Mutating a nanobody against formamidopyrimidine-DNA glycosylase

The surface covered by this nanobody had two neighbouring parts. One was a set of strands and the turn between them, bearing aromatic and polar side chains, and the other was a stretch of loop rich in proline, glutamate and lysine. Both belonged to the target, formamidopyrimidine-DNA glycosylase, a DNA repair enzyme, here from Bacteroidota.

Target sequence: MPELPDLEVFQQNLSAALQNKKLQEIEVPVTKHLKVKVAVLKKALEGQKLEKIARHGKELFFYFGKNHVLAMHMMLHGKLYLLKKNEEQKFTIATLRFTGGISLALTDFQRAAHLTLDPPEKEAPDALSKEFNDKYLQEQLAKKKTTIKKYLTDQKNVLGIGNAYADEILYTAKISPFSVGKAIPPKMLKDLVTATRKVLKDAIKKINKTHPGITNGEVRDFMQVHVPKKEKSPGGYPIQHVDKGGRTYFTEEQELYS

Starting nanobody: EVQLVESGGGLVKPGGSLRLSCAASGFTISNYNMAWFRQAPGKEREFVSAIAPNDDTYYADSVKGRFTISRDNAKNSLYLQMNSLRAEDTAVYYCARLSRYSNGFGARSAIYWGQGTLVTVSS

Structure prediction before any mutation:
């Protein structure tokens, strides 16, 4: 599943290719998760200029004309392709055909990736927003007995962090993923916010540098601990893992607060 | 709970001034696009003014040069200074928080509304 840094890079590359182009046609052969009729999408979006693309959490938001937004969620296996005239992709969920002979295809062999017209607001802050700060964490975690990794990966609490980047963030902050949220000292919550911003921003830079123009997939070759079969951390400590609802990678460098 | 409470409406003569206030609670006002709308009797609710988190301001053509939107982050409050008031400015004025995901400043972009404050411009 793409996480915040992947989607931020996708947003940048898609903006460079598609911004200010007019949508000529939208086709949606897979309507499984579509909450409105395809005719409603066509009426709202066809003929409109794509004014901008934004990322919020793990979703991309395509701003059409003055009044409409189309959100896209990749889920586990959704992929976005920039297509030239007459190019096609297998497992297409939707195709957006623009002026200038360029199209955007959303594909998913599991048909789980989806579109939402004019999506409802999510109250949780984006992981890179100013609202995601140590004060927010102190207030939120005082109410919760959950582990800090479960907290960070729950999109109801903060948007954009998944399984891989939660491990990377917690490693950088030197906080055990098994720490109980309310037991983490205020100073360490400040360090957690700092680590979140550093890990996510550094990842965006690395993906841009090594994979210019990428619009789908996951780039993970710079991960410090969330790497299957990697033996040691940058500090030289053995990488441990636990399998429960997904694999968690960590080392003894990370302090347990409980 | 998100709450928006307008105040400062009243009766004023043409050419006069009023300052509307909107006290916000349950969220940090400077993190959102905040707006004023108005609804005249028998008419649809219309956009008046907005202020973005980066302090950019926006105005309907009918109020440009006469109205000024501002916010006080310390008081978590939104303001509308209305000068050179005209009879056609008579309306119920609403404070609104706009969706972070919405496009534009139409009424459909607002997901939280205040109760409104009546402004009457009459001689």
């Amino acid at each position: 599943m793409p996480e915040l840094p992947d989607l931020e890079v996708f947003q940048q590359n898609l903006s460079a290719a598609l911004q200010n182009k007019k949508l000529q046609e939208i086709e949606v052969p897979v309507t499984k998760h579509l909450k409105v009729k395809v005719a409603v999408l066509k009426k709202a979006l066809e003929g409109q200029k794509l004014e901008k693309i934004a990322r919020h959490g793990k979703e991309l938001f395509f701003y059409f004309g003055k009044n409409h937004v189309l959100a896209m969620h990749m889920m586990l296996h959704g992929k976005l392709y920039l297509l030239k005239k007459n190019e096609e992709q297998k497992f297409t969920i939707a195709t957006l055909r623009f002026t200038g002979g360029i199209s955007l295809a959303l594909t998913d062999f599991q048909r789980a990736a989806h579109l939402t017209l004019d999506p409802p607001e999510k109250e949780a802050p984006d992981a890179l927003s100013k609202e995601f700060n140590d004060k927010y964490l102190q207030e939120q975690l005082a109410k919760k007995k959950t582990t800090i990794k479960k907290y960070l990966t729950d999109q109801k609490n903060v948007l954009g962090i998944g399984n891989a980047y939660a491990d990377e963030i917690l490693y950088t902050a030197k906080i055990s993923p098994f720490s109980v949220g309310k037991a983490i000292p205020p100073k360490m919550l400040k360090d957690l916010v700092t680590a979140t911003r550093k890990v996510l921003k550094d990842a965006i830079k690395k993906i841009n540098k090594t994979h210019p123009g990428i619009t789908n997939g996951e780039v993970r070759d710079f991960m410090q601990v969330h790497v299957p079969k990697k033996e040691k951390s940058p500090g030289g400590y053995p990488i441990q893992h636990v399998d429960k609802g997904g694999r968690t990678y960590f080392t003894e460098e990370q302090e347990l607060y409980s | 709970e998100v709450q928006l409470v307008e105040s400062g409406g009243g009766l004023v003569k043409p050419g006069g001034s009023l300052r509307l206030s909107c006290a916000a609670s349950g969220f940090t006002i400077s993190n959102y696009n905040m707006a004023w709308f108005r609804q005249a009797p028998g008419k649809e609710r219309e956009f008046v003014s907005a202020i973005a988190p980066n302090d950019d301001t926006y105005y309907a053509d009918s109020v440009k040069g006469r109205f000024t939107i501002s916010r006080d982050n310390a008081k978590n409050s939104l303001y509308l200074q209305m000068n050179s008031l005209r009879a056609e400015d008579t309306a119920v004025y609403y404070c609104a928080r706009l969706s972070r995901y919405s496009n534009g400043f139409g009424a459909r972009s607002a997901i939280y509304w205040g109760q409104g404050t009546l402004v009457t411009v009459s001689s």

Nothing here was measured: the structures were computed, and each effect on binding reflects a prediction model's judgement of the interface. Residues are numbered sequentially along each chain, not by an antibody scheme.

At the start, the binder's CDR3 loop spanned the target's strands and its acidic loop around E121 and E123, while CDR1 reached target E131. Each variant was made from, and compared with, the best design so far, called the template.

1. The mutation S99Y put a large aromatic side chain in place of a CDR3 serine that only grazed target E121. The variant underperformed the starting design in silico and was dropped. The model could not place it on the target with confidence, so there were no new contacts to read, but tyrosine may have been too bulky to sit beside the target loop.

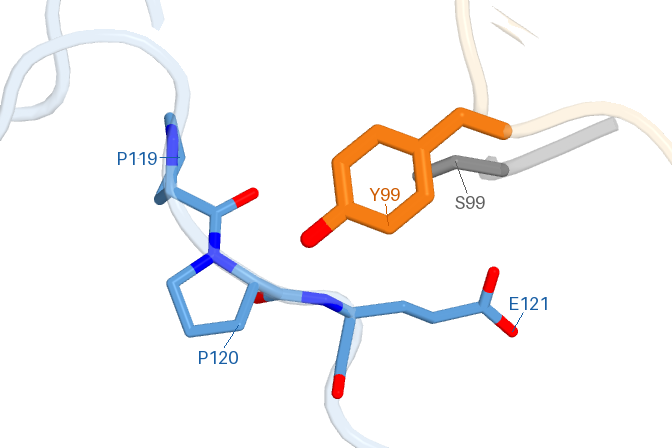
S99Y laid onto the template's pose near target P119, P120 and E121, with the old side chain in gray, the new one in orange and target residues in blue. Only one of the repeated predictions is pictured each time, with dashes for its possible hydrogen bonds; a bond that most other predictions lack is treated as absent in the text.

2. N103D changed a CDR3 asparagine that lay against target Y63, K66, N67 and H68 and hydrogen-bonded to the backbone of F64, G65 and H68. Predicted affinity was lower, and the asparagine stayed. No reliable binding geometry emerged. Aspartate has nearly the shape of asparagine, but its charged side chain cannot donate hydrogen bonds, which probably made it a poor partner for backbone carbonyls in the target's turn.

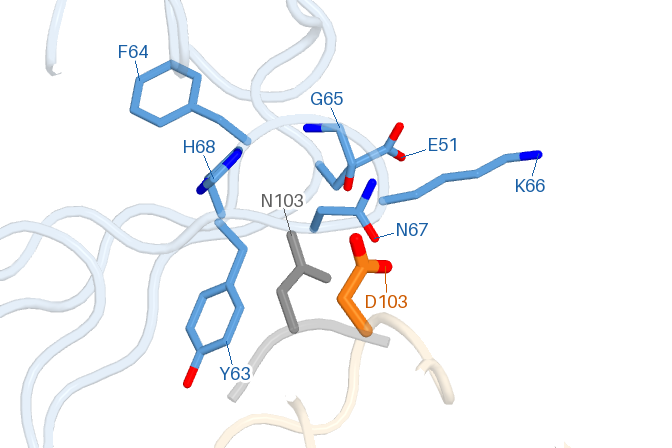
N103D overlaid on the template's pose, with the target segment from Y63 to H68.

3. In CDR1, N31F replaced an asparagine resting on target E131 with phenylalanine. By the model, this variant was less likely to bind, and it was set aside. Its position on the target was uncertain, and the old contact alone did not explain the result.

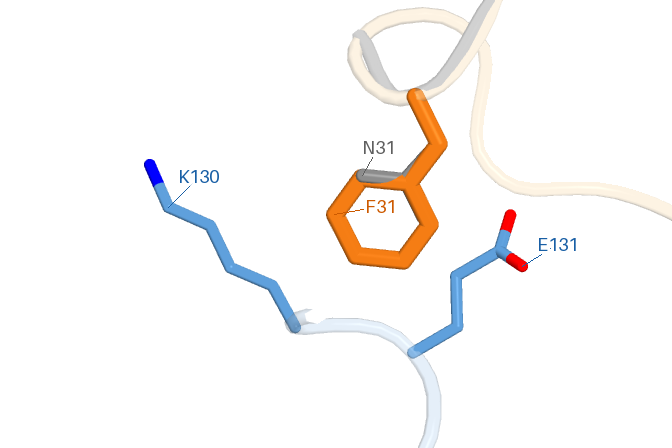
N31F placed on the template's pose beside target K130 and E131.

4. Y101W enlarged a CDR3 tyrosine that nestled among target H56, F61, P120, E121 and K122 and used its own backbone to hydrogen-bond to Y63. The mutation was expected to hurt binding and was not kept. No dependable complex was predicted. The tyrosine sat where the target's strands met its loop, in a space that may not have suited tryptophan's wider ring system.

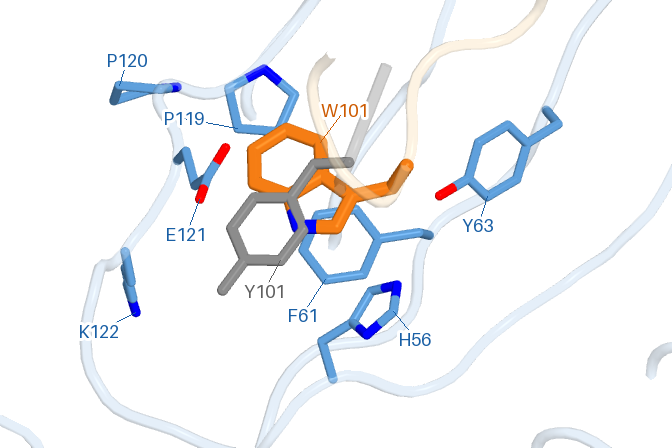
Y101W superimposed on the template's pose among target H56, F61, Y63 and P119 to K122.

5. S99N exchanged the CDR3 serine that grazed target E121 for asparagine. Predicted affinity was higher, and this variant became the template. Binder N99 hydrogen-bonded to the backbone of target P119 and settled against E121, although binder R97 lost its salt bridge to target E123. A modest amide apparently reached a backbone group that serine could not, without the bulk of tyrosine.

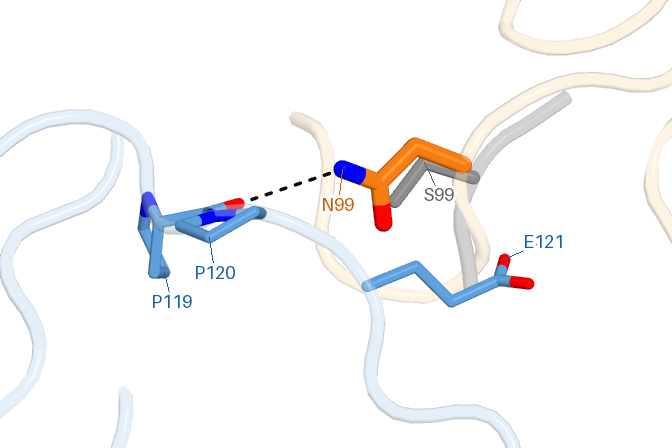
S99N next to target P119, P120 and E121.

6. Y112A removed the ring of a tyrosine at the end of CDR3, which in the new template made only slight contact with target E123. The variant underperformed by a wide margin in silico and was discarded. It had no well-defined placement on the target. So light a contact hardly accounted for the loss, and the ring may instead have helped hold CDR3 in shape.

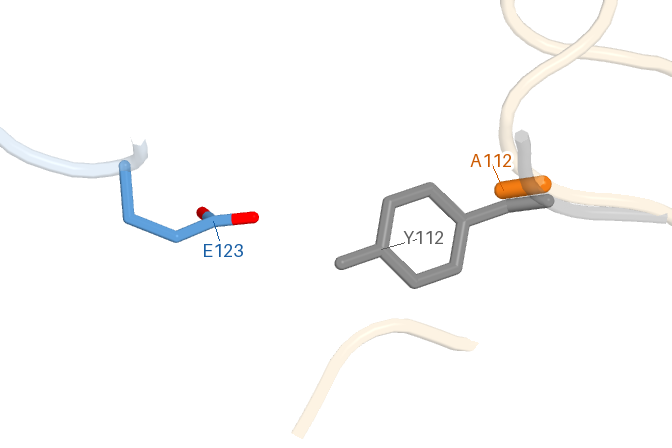
Y112A laid onto the template's pose near target E123.

7. G104D put an acidic side chain on a CDR3 glycine that just brushed target K66. Predicted affinity fell sharply, so the glycine remained. Despite the lysine nearby, the model found no convincing way to seat the variant. Glycine permits backbone angles that other residues resist, and the loop may have needed that freedom, or simply the space, next to binder N103.

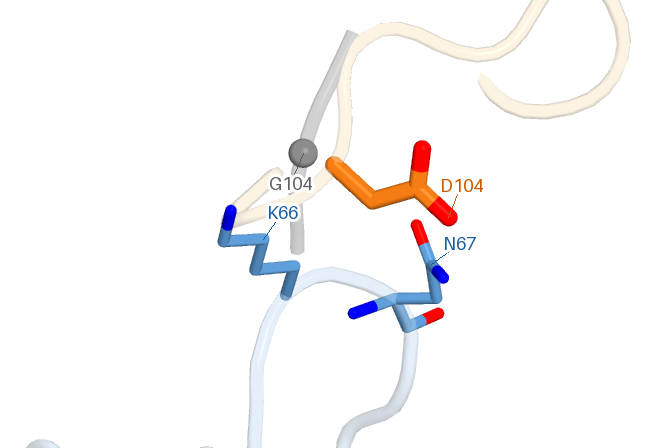
G104D overlaid on the template's pose beside target K66 and N67.

8. Y32R substituted arginine for a CDR1 tyrosine that, in this template, only skimmed target E121. The variant outperformed the template in silico and replaced it, carrying S99N along. Binder R32 formed salt bridges with target E121, E123 and E131, and binder R97 regained its bridge to E123. The likely reason was that a long, positively charged side chain complemented this cluster of glutamates better than a neutral ring.

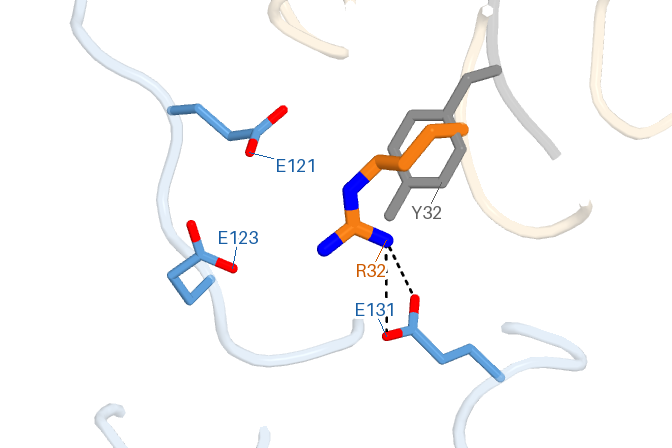
Y32R with target E121, E123 and E131.

9. R100Y replaced a CDR3 arginine that formed a salt bridge with target E131 and a hydrogen bond to the backbone of E123. The arginine also lay against target E121 and hydrogen-bonded to it through its own backbone. The model rated the variant far less likely to bind, and it was rejected. No trustworthy arrangement of the complex was found. Tyrosine retains the backbone groups, so the missing charge and flexible reach were the more plausible causes.

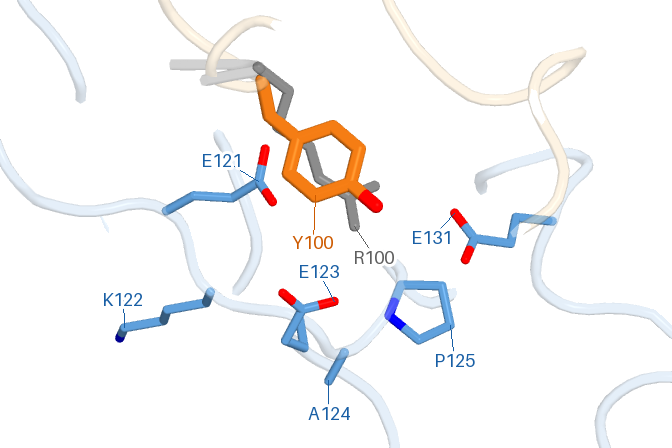
R100Y placed on the template's pose, with target E121 to P125 and E131.

10. L98K introduced a positive charge at a CDR3 leucine in marginal contact with target E121. Predicted affinity was much lower, and the leucine was retained. The lysine's contact with E121 was just as marginal. Meanwhile, binder R100 lost its hydrogen bond to the backbone of target E123, and binder N103 lost both its bond to the backbone of target F64 and its contact with N67. These losses elsewhere suggested that the leucine supported the conformation of CDR3.

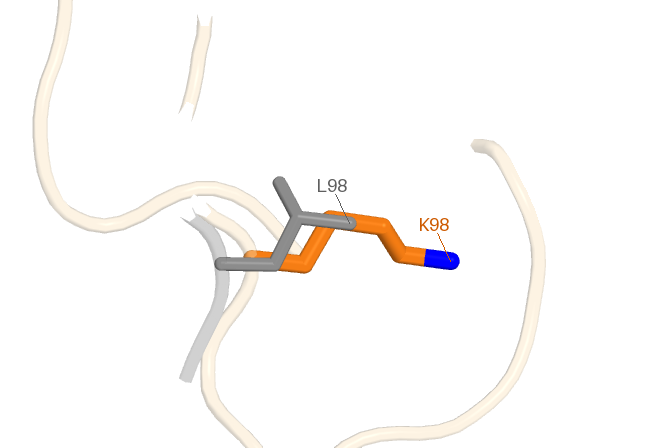
L98K, with no target residue near enough to be drawn.

11. N103D was now made on the template carrying S99N and Y32R. The binder's asparagine still lay against target Y63, K66, N67 and H68 and bonded to the backbone of F64, G65 and H68. The mutation was expected to hurt badly and was left behind. Once more the binding geometry was unresolved, consistent with a need for a hydrogen-bond donor that the added contacts at the acidic loop could not offset.

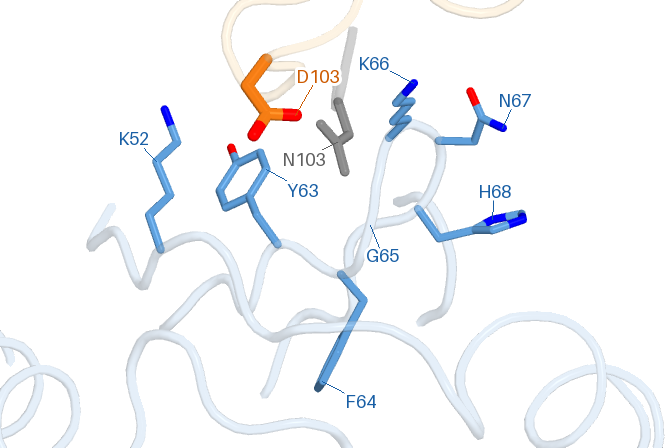
N103D superimposed on the template's pose, with target K52 and Y63 to H68.

12. Y101V put a small branched side chain in place of the CDR3 tyrosine lodged among target H56, F61, P120, E121 and K122, whose backbone bonded to target Y63. In silico the variant underperformed severely, and the template stood. The model could not settle on a bound position. Valine probably left the space underfilled, and together with the tryptophan result this pointed to a site that suited tyrosine's size and shape.

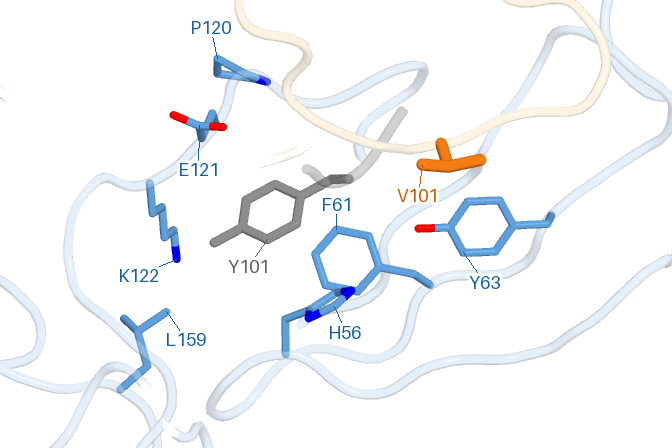
Y101V laid onto the template's pose among target H56, F61, Y63, P120 to K122 and L159.

13. N31F was made on the template carrying S99N and Y32R, where the CDR1 asparagine still rested on target E131. The variant was more likely to bind, by the model, and became the template. Binder F31 lay against both K130 and E131 of the target, plausibly covering the nonpolar stems of their side chains. The same mutation had lowered predicted affinity in variant 3, so its value depended on the background. The adjacent R32 may have steadied CDR1, but no variant separated its influence from that of N99.

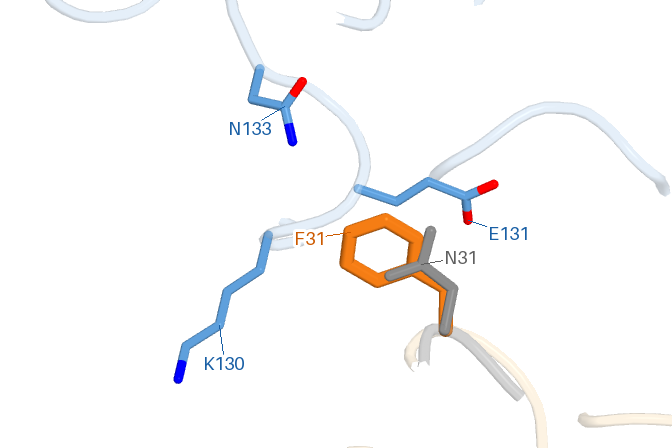
N31F beside target K130, E131 and N133.

14. R97N shortened and neutralized a CDR3 arginine that formed salt bridges with target E121 and E123. Predicted affinity dropped steeply, and the arginine was kept. Binder N97 made no lasting contact with the target. In addition, binder F31 came away from target K130, binder R32 lost its bridge to E131, and binder R100 lost its bond to the E123 backbone. The arginine therefore seemed both to supply charge and to keep neighbouring contacts aligned.

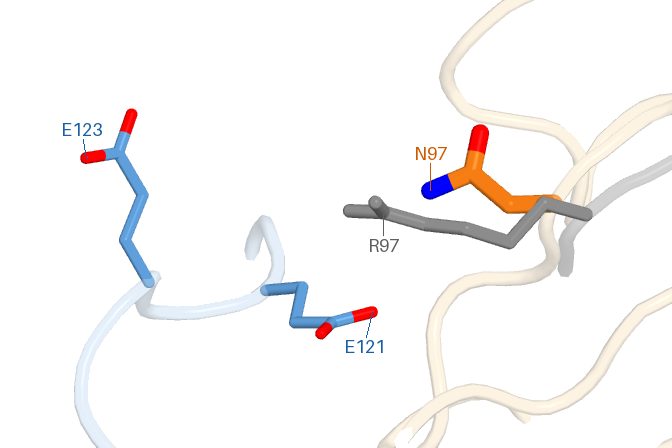
R97N with target E121 and E123.

15. R108K swapped one basic residue for another at a CDR3 position that hydrogen-bonded to the backbone of target N67. The variant performed about as well as the template in silico and was not adopted. Lysine bonded to the same backbone, which suggested that either long donor could serve.

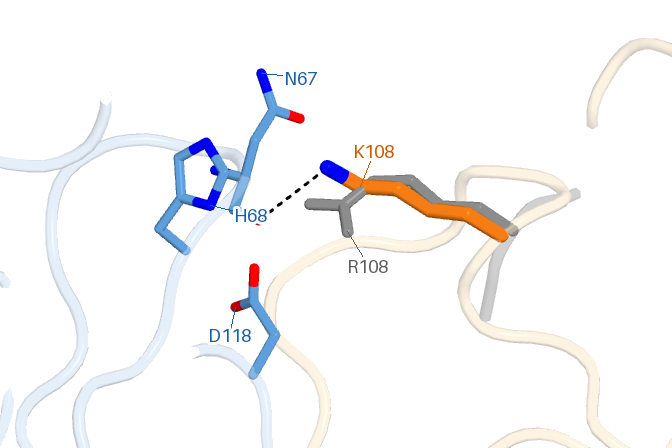
R108K near target N67, H68 and D118.

16. G106L added a hydrophobic side chain to a CDR3 glycine that had no persistent contact with the target. Predicted affinity was essentially unchanged, and the template stayed as it was. The leucine leaned on target N67, but touching a polar side chain presumably offered it little.

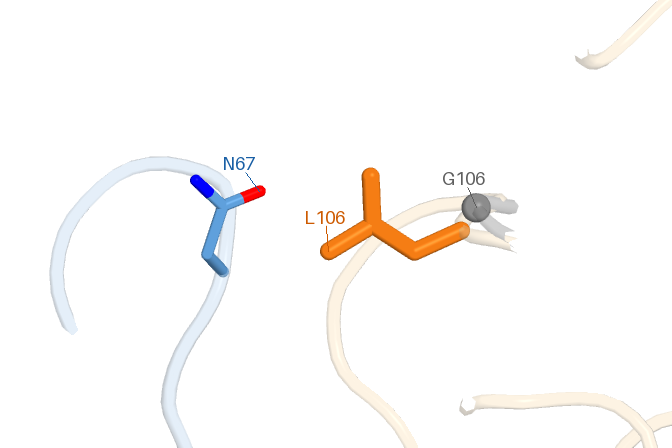
G106L next to target N67.

17. T28K placed lysine at a CDR1 threonine that did not consistently touch the target. The mutation was expected neither to help nor to hurt, and it was not carried forward. Lysine found no stable partner either, probably because it lay too far from the target's glutamates.

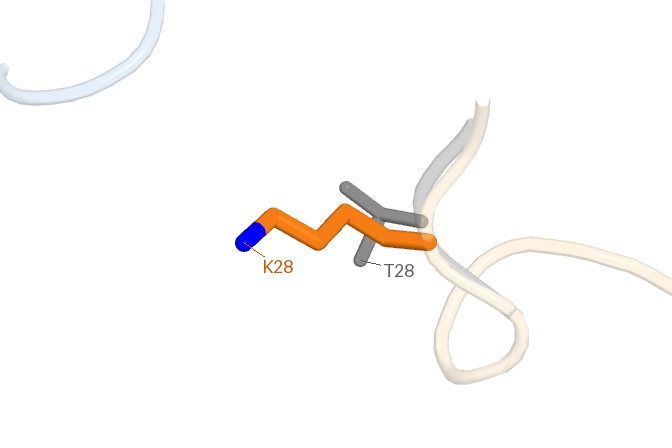
T28K, with no target residue close enough to appear.

The best design overall was variant 13, which combined N31F, Y32R and S99N. It far outperformed the starting nanobody in silico, and its interface was predicted with confidence.

Final nanobody: EVQLVESGGGLVKPGGSLRLSCAASGFTISFRNMAWFRQAPGKEREFVSAIAPNDDTYYADSVKGRFTISRDNAKNSLYLQMNSLRAEDTAVYYCARLNRYSNGFGARSAIYWGQGTLVTVSS

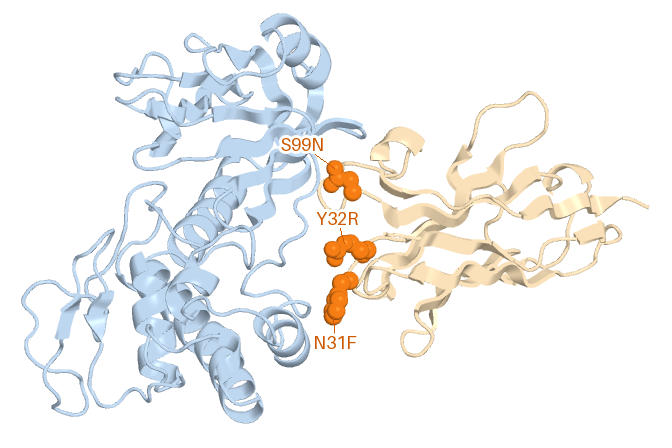
The whole final complex, with the target in pale blue, the binder in pale orange and the side chains that differ from the start as orange spheres.

At the target's acidic loop, the predictions favored arginines at binder positions 32, 97 and 100, where they could pair with the cluster of target E121, E123 and E131. Around that charged core, they favored asparagine at 99 to reach the backbone of target P119, and phenylalanine at 31 against target K130 and E131, the latter only once N99 and R32 were present. On the strand side, they favored tyrosine at binder position 101 and asparagine at 103, whose neutral amide suited the backbone of the target's turn. Arginine and lysine served about equally at 108. Binder I111 also lay against target E121 but was never varied.

The predictions argued against tyrosine at 99, tryptophan or valine at 101, aspartate at 103 or 104, and neutral replacements at 97 or 100. They also favored keeping binder L98, G104 and Y112, which scarcely touched the target but may have shaped CDR3. Positive charge was not useful everywhere, since lysine made no computed difference at 28 and was strongly disfavored at 98. By the model, this target rewarded charge placed within reach of its glutamates, together with a closely fitting aromatic ring and hydrogen bonds to its exposed backbone.